User: How does a nanobody grip a helical surface where amides and charged side chains, which water already solvates well, mingle with hydrophobic patches? The target is a nucleotidyltransferase substrate binding protein from Bacteroidota.

Target: MENEDIRWVQRFNNFNKALNSLGVAIEEFREDENDEIVKVGMIKFFEMTYELAWNTMKDYYENQGETGIQGSKDAIKLSFTRGLITDAQKWFDMVDSRKLSVHTYDEDTANEVAKDIVDTYYNLFIQLQTRLQLEKLSS

Starting nanobody: QVQLAESGGGLVQPGGSLRLSCSASGGTSRIQAMGWYRQAPGKQRELVASIPVRVAGNTNYADSVKGRFTISRDNVEKRVYLEMNNLKPEDTAVYYCNAIDVYDSYWGQGTQVTVSS

Computed backbone of the complex, before any changes:
């Protein structure tokens, strides 16, 4: 069994760890949405999970011989075209939120990103996780 | 190690209904999502429905079951249900409960659902 040595699987395992940390942070955030430390921590876990998500997509398709994936938008577009993900516009909205997350010193920006993480992006990550575990089972 | 226990499969006529149940036990505190998958003879295992269990979130359904199947969870216990209505012969498969946590995914033994006249 050398599944654990495949690059996209190793990345996927790290994605799962980051997603777990994000889930914990979301639970804590919902208990006290005014806790600035928890909110910033949740946004940081979102950033980590996002980076691991699109890099997992990239590694997955490079393992199949794809070349020319030059960033998150390429990975998302290919994943949508090939049926790995479905809600492409919501994933592209996430790209924009990732750019905004570097400005969390602004309270309105942090609140907007936090709301979108809880309402939309966490669910997109769970959908990706569910889909990729079937690919891991098949390999 | 998470242990999954499925129940509720069986033989039913077309148009009938079944309710599947799955409970998780063992190290369940880190389960992020649970769901139902199915595998018909000669086909690959496919997602039927999934639901986040750690935080509130949206359910996800295969297109072939939307409007007929409903996944739900017990918030206190790590348990999920699949209410299957208006069953069709093409729904015949072994149905597997699945749980995903940080390190691994876990599968039940499967329960047979057969839709036949």
């Amino acid at each position: 069994m050398e599944n654990e040595d495949i690059r996209w699987v190793q990345r996927f395992n790290n994605f799962n760890k980051a997603l777990n940390s994000l889930g914990v942070a979301i639970e804590e955030f919902r208990e006290d949405e005014n806790d600035e430390i928890v909110k910033v921590g949740m946004i940081k876990f979102f950033e980590m999970t996002y980076e691991l998500a699109w890099n997992t997509m990239k590694d997955y398709y490079e393992n199949q011989g794809e070349t020319g994936i030059q960033g998150s938008k390429d990975a998302i577009k290919l994943s949508f075209t090939r049926g790995l993900i479905t809600d492409a516009q919501k994933w592209f909205d996430m790209v924009d939120s990732r750019k905004l997350s570097v400005h969390t010193y602004d309270e309105d920006t942090a609140n907007e990103v936090a709301k979108d993480i809880v309402d939309t992006y966490y669910n997109l990550f769970i959908q990706l996780q569910t889909r990729l575990q079937l690919e891991k089972l098949s390999s | 190690q998470v242990q999954l226990a499925e129940s509720g499969g069986g033989l039913v006529q077309p148009g009938g209904s079944l309710r599947l149940s799955c409970s998780a036990s063992g190290g369940t505190s880190r389960i992020q999502a649970m769901g139902w998958y199915r595998q018909a003879p000669g086909k690959q295992r496919e997602l039927v429905a999934s639901i986040p269990v750690r935080v509130a979130g949206n359910t996800n359904y295969a297109d072939s079951v939307k409007g007929r199947f409903t996944i739900s969870r017990d918030n206190v216990e790590k348990r999920v249900y699949l209410e299957m209505n208006n069953l069709k012969p093409e729904d015949t498969a072994v149905y597997y409960c699945n749980a995903i946590d940080v390190y691994d995914s876990y599968w039940g033994q499967g329960t047979q659902v057969t839709v036949s006249s």

Model: It has to cover the nonpolar patches while giving buried polar groups new hydrogen-bond partners. The structures and effects described here are a model's predictions, plausible but unverified by experiment. Numbering is sequential along each chain, with no antibody scheme applied. Each design is compared with the incumbent, the best one so far.

User: What happens with serine 50 to glutamine and valine 55 to leucine, both in CDR2?

Model: Predicted affinity falls. Ser50 only grazes the target's Thr130, while Val55 rests against its Gly23, Ile26, Glu27 and Tyr122. Both replacements are larger and might crowd the interface, but the model cannot place this design reliably.

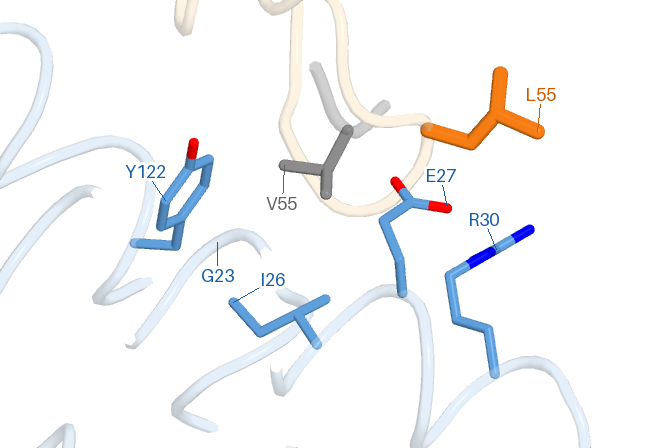
Valine 55 to leucine near the target's Gly23, Ile26 and Tyr122, with the old side chain gray, the new one orange and target residues blue. Here and below, any dashes link polar atoms that lie close in one sampled model; some don't hold up in repeat predictions, and the text doesn't count them.

User: And isoleucine 31 to leucine in CDR1, with serine 105 to methionine in CDR3?

Model: The pair is expected to hurt. Ile31 has no lasting contact, whereas Ser105 hydrogen-bonds to the target's Gln133. Methionine lacks the hydroxyl for that bond, a possible cause, though the new arrangement is uncertain and the mutations come together.

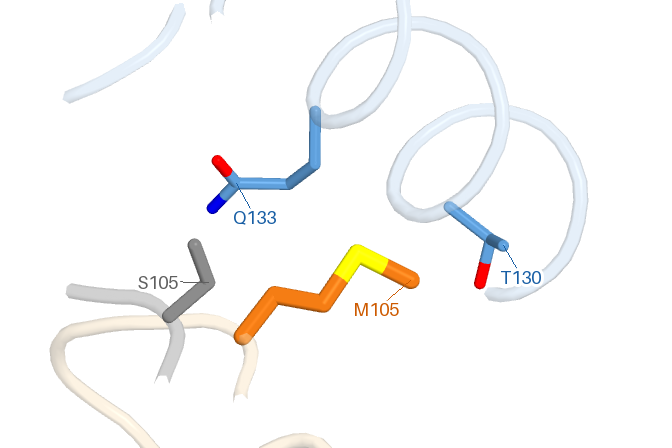
Serine 105 to methionine beside the target's Thr130 and Gln133.

User: What about asparagine 98 to tyrosine in CDR3?

Model: This is predicted to be damaging. Asn98 also hydrogen-bonds to the target's Gln133. No dependable pose emerges, but the aromatic ring may be too bulky for the space the amide occupies.

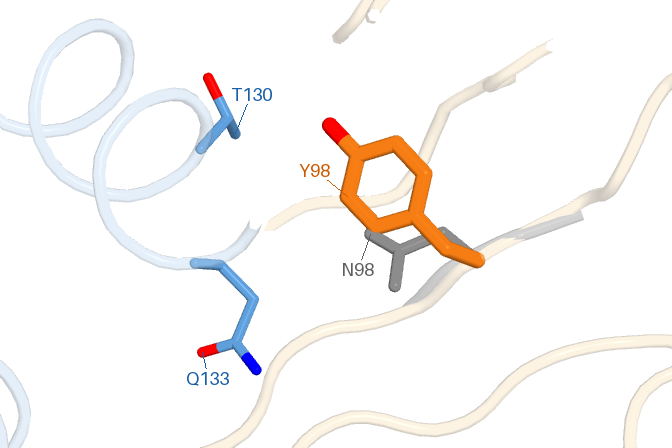
Asparagine 98 to tyrosine near the target's Thr130 and Gln133.

User: Suppose we mutate valine 55 to serine and, in CDR3, isoleucine 100 to tyrosine?

Model: Predicted affinity drops. Serine offers less nonpolar surface to the target's Ile26 and Tyr122, and tyrosine replaces a branched chain fitted against its Gln129, Thr130 and Gln133. Either could spoil the packing, but the model settles on no clear arrangement.

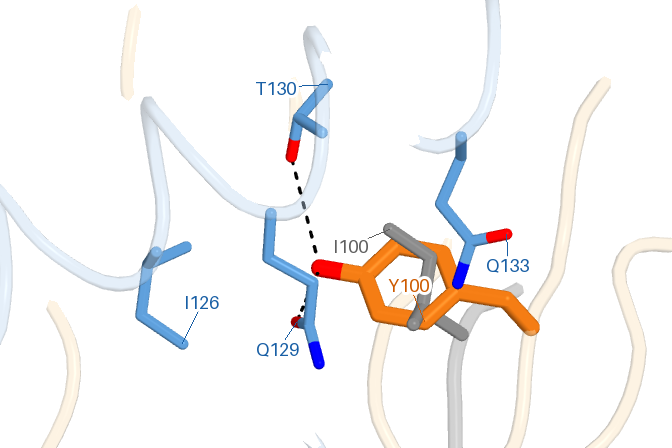
Isoleucine 100 to tyrosine by the target's Gln129, Thr130 and Gln133.

User: How does asparagine 58 to serine in CDR2 fare alongside serine 105 to tyrosine?

Model: The combination is predicted to be damaging. Asn58 lies against the target's Asn123, which serine may be too short to reach. Tyr105 keeps a hydroxyl but holds it much farther out than the serine that bonds to the target's Gln133. The pose is too uncertain to confirm either explanation, and the starting nanobody remains the incumbent.

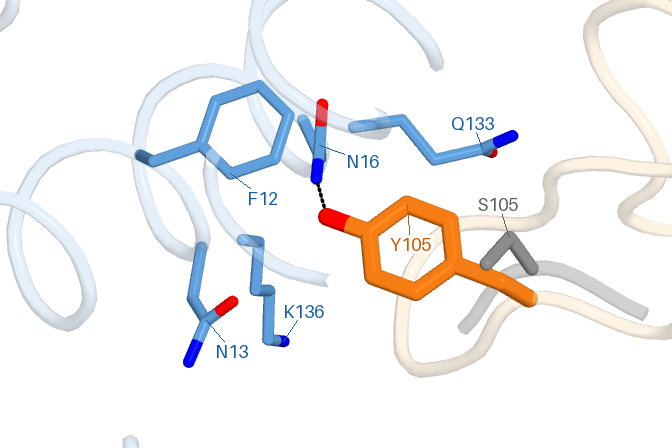
Serine 105 to tyrosine near the target's Asn16, Gln133 and Lys136.

User: What does alanine 33 to threonine do in CDR1?

Model: Predicted affinity rises sharply, making this the incumbent. Ala33 merely brushes the target's Ile126, whereas Thr33 hydrogen-bonds to its Gln129, a partner that the binder's Gln32 gives up. A short hydroxyl side chain seems well placed to satisfy that amide.

Other contacts shift too. The binder's Arg54 trades a salt bridge with the target's Glu27 for a hydrogen bond to Asn20. In the framework, Asn60 gains a bond to the target's Asn123, and Trp107 meets its Gln133. The benefit may therefore include a broader reseating of the nanobody.

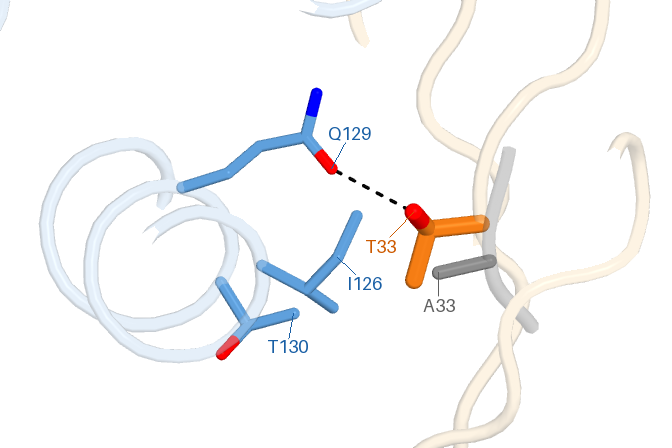
Alanine 33 to threonine beside the target's Ile126, Gln129 and Thr130.

User: And valine 102 to tryptophan in CDR3?

Model: That is expected to hurt. Both side chains lie against the target's Lys17 and Asn20, so the large ring finds no new partner. The contacts alone do not explain the decline.

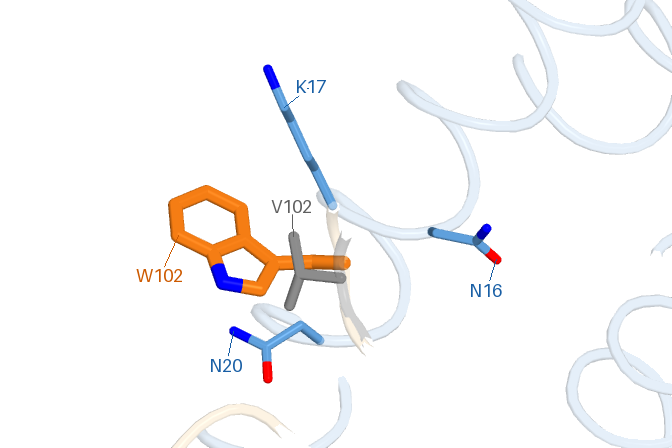
Valine 102 to tryptophan by the target's Asn16, Lys17 and Asn20.

User: What comes of threonine 33 to glycine with asparagine 98 to leucine?

Model: Predicted affinity falls steeply. Neither new residue can make its predecessor's side-chain hydrogen bond, to the target's Gln129 and Gln133 respectively, and glycine may also loosen CDR1. No reliable pose results, and this design cannot apportion the loss.

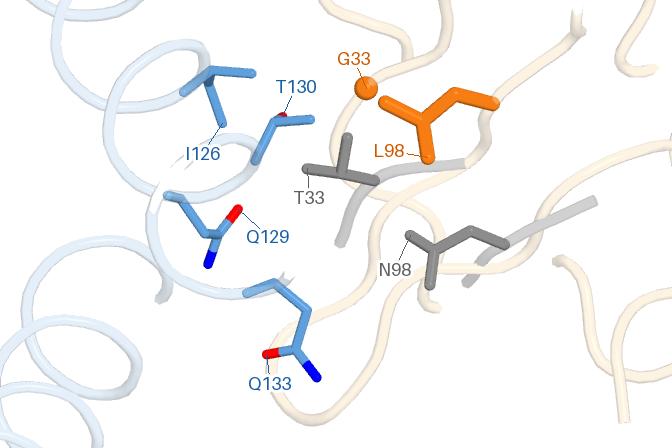
Threonine 33 to glycine and asparagine 98 to leucine near the target's Gln129 and Gln133.

User: How about arginine 54 to lysine and asparagine 58 to leucine, both in CDR2?

Model: Together they are predicted to be highly advantageous, and this design becomes the incumbent, with Thr33 retained. Lys54 rests on the target's Gly23, where arginine bonded to Asn20. Leu58 keeps asparagine's contact with the target's Asn123 and adds Tyr122. The binder's Pro52 also settles against the target's Tyr122 and Ile126. Better burial of this hydrophobic patch is a plausible reason, though the credit belongs to the pair.

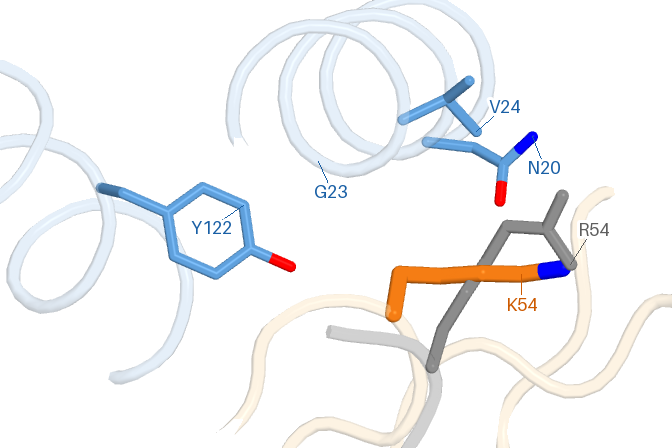
Arginine 54 to lysine near the target's Asn20, Gly23 and Tyr122.

User: What about valine 102 to glutamate?

Model: It is predicted to be severely damaging. Glu102 still touches the target's Lys17 and now hydrogen-bonds to its Asn20, but no salt bridge appears. Meanwhile the binder's Gln32 loses its bond to that asparagine's backbone and gains one to the target's Gln129. The new bonds may not repay that loss and the cost of stripping water from a carboxylate. Given the tryptophan result too, a compact, uncharged residue seems to suit this position.

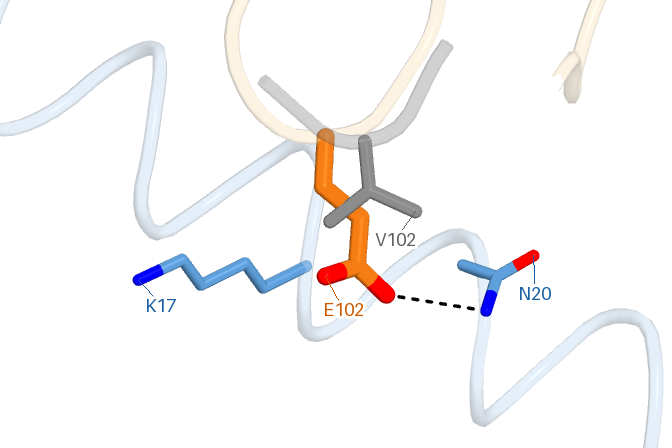
Valine 102 to glutamate beside the target's Lys17 and Asn20.

User: And lysine 54 to leucine?

Model: This is predicted to be tolerated, with about the same affinity, so the incumbent keeps lysine. Leu54 preserves the contact with the target's Gly23 and also touches its Asn20. The positive charge appears dispensable, perhaps because either hydrocarbon chain can cover the space beside glycine.

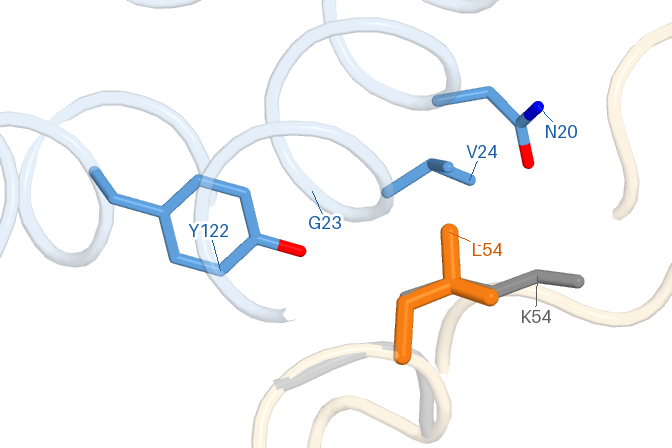
Lysine 54 to leucine near the target's Asn20 and Gly23.

User: What happens with valine 55 to leucine plus leucine 58 to asparagine?

Model: Expect it to hurt badly. Val55 fits against the target's Gly23, Ile26 and Tyr122, but Leu55 only skims Glu27 and Arg30. Asn58 gives up leucine's contact with the target's Tyr122 and just grazes Asp119 and Asn123. The binder's Pro52 loses its packing, and its Gln32 loses the bond to the target's Asn20 backbone. CDR2 seems to lift off the hydrophobic patch, though either mutation could be responsible.

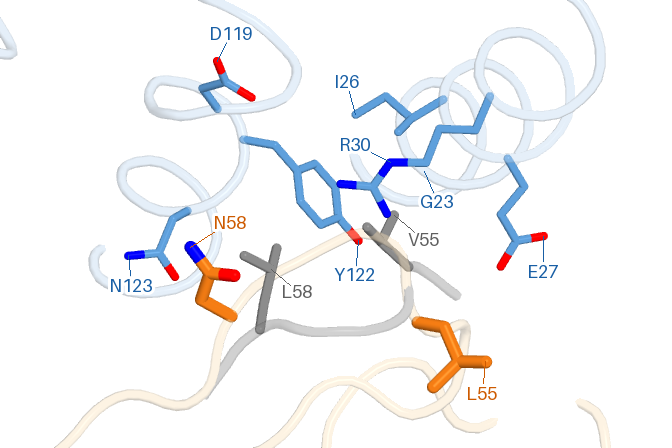
Valine 55 to leucine and leucine 58 to asparagine around the target's Ile26, Tyr122 and Asn123.

User: What does asparagine 98 to leucine do alone?

Model: Predicted affinity is essentially unchanged, and the incumbent keeps asparagine. Leu98 leans on the target's Gln133 instead of bonding to it, and the binder's framework Tyr37 loses its own bond to that glutamine. Packing may compensate, since leucine is near asparagine in size, unlike tyrosine. This points toward Gly33 as the trouble in the earlier pairing, although CDR2 has changed since.

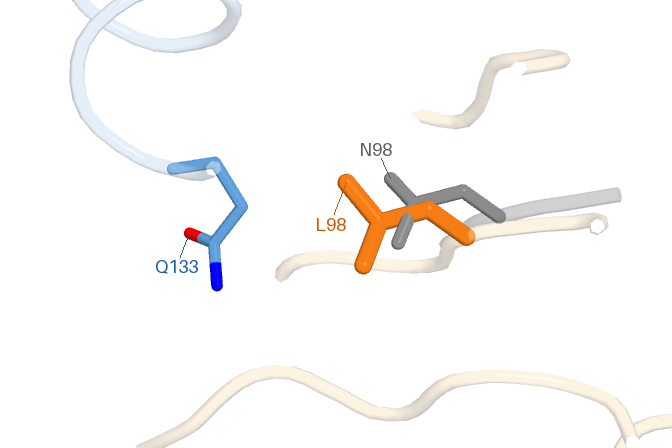
Asparagine 98 to leucine beside the target's Gln133.

User: How do isoleucine 100 to alanine and aspartate 104 to tryptophan fare in CDR3?

Model: Predicted affinity falls a long way. Alanine would remove most of the side chain lying against the target's Gln129 and Gln133, while tryptophan adds bulk where Asp104 scarcely reaches the target's Lys136. A cavity or crowding could be responsible, but the model offers no trustworthy placement.

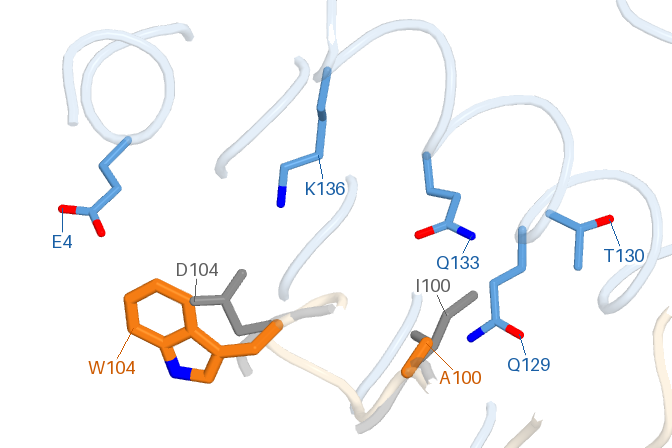
Isoleucine 100 to alanine and aspartate 104 to tryptophan, laid onto the earlier design's pose, near the target's Gln129, Gln133 and Lys136.

User: And proline 52 to phenylalanine in CDR2, with serine 105 to aspartate?

Model: These are expected to hurt greatly. Pro52 sits against the target's Tyr122 and Ile126, and phenylalanine could overfill that space or alter the loop's shape. Aspartate puts a charge where serine bonds to the target's Gln133. With the pose unresolved, both explanations are conjecture.

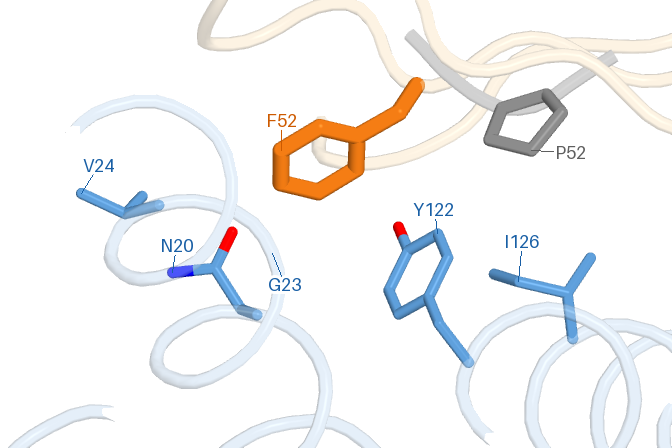
Proline 52 to phenylalanine near the target's Gly23, Tyr122 and Ile126.

User: Which design is best overall?

Model: The one carrying alanine 33 to threonine, arginine 54 to lysine and asparagine 58 to leucine. Its predicted affinity is far above the starting nanobody's, and its interface is modelled with confidence.

Final nanobody: QVQLAESGGGLVQPGGSLRLSCSASGGTSRIQTMGWYRQAPGKQRELVASIPVKVAGLTNYADSVKGRFTISRDNVEKRVYLEMNNLKPEDTAVYYCNAIDVYDSYWGQGTQVTVSS

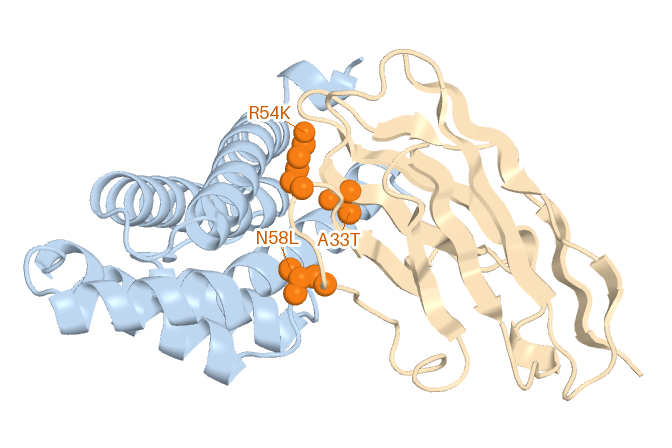
The final complex, with the target pale blue, the binder pale orange and side chains that differ from the start as orange spheres.

User: So what does this target want from a binder?

Model: The predictions favor compact nonpolar residues over the target's Gly23, Ile26, Tyr122 and Asn123, supplied by the binder's Pro52, Val55 and Leu58, with lysine or leucine at 54. Binder Ile100 and Val102 add close packing, and framework Tyr37, Arg45 and Trp107 cover the target's Leu134 and Leu137.

For the target's polar groups, they favor neutral hydrogen-bond partners. Binder Thr33 meets Gln129, the best-isolated gain, while binder Gln32 meets the backbone of Asn16 and Asn20, and binder Asn60 meets Asn123 and Gln127. The target's Gln133 pairs with the binder's Tyr37, Asn98 and Ser105, though leucine also serves at 98.

The predictions argue against tyrosine at binder position 98 and tryptophan or glutamate at 102. Replacing Pro52, Val55, Ile100 or Ser105 also looks risky, although those changes appear only in pairs.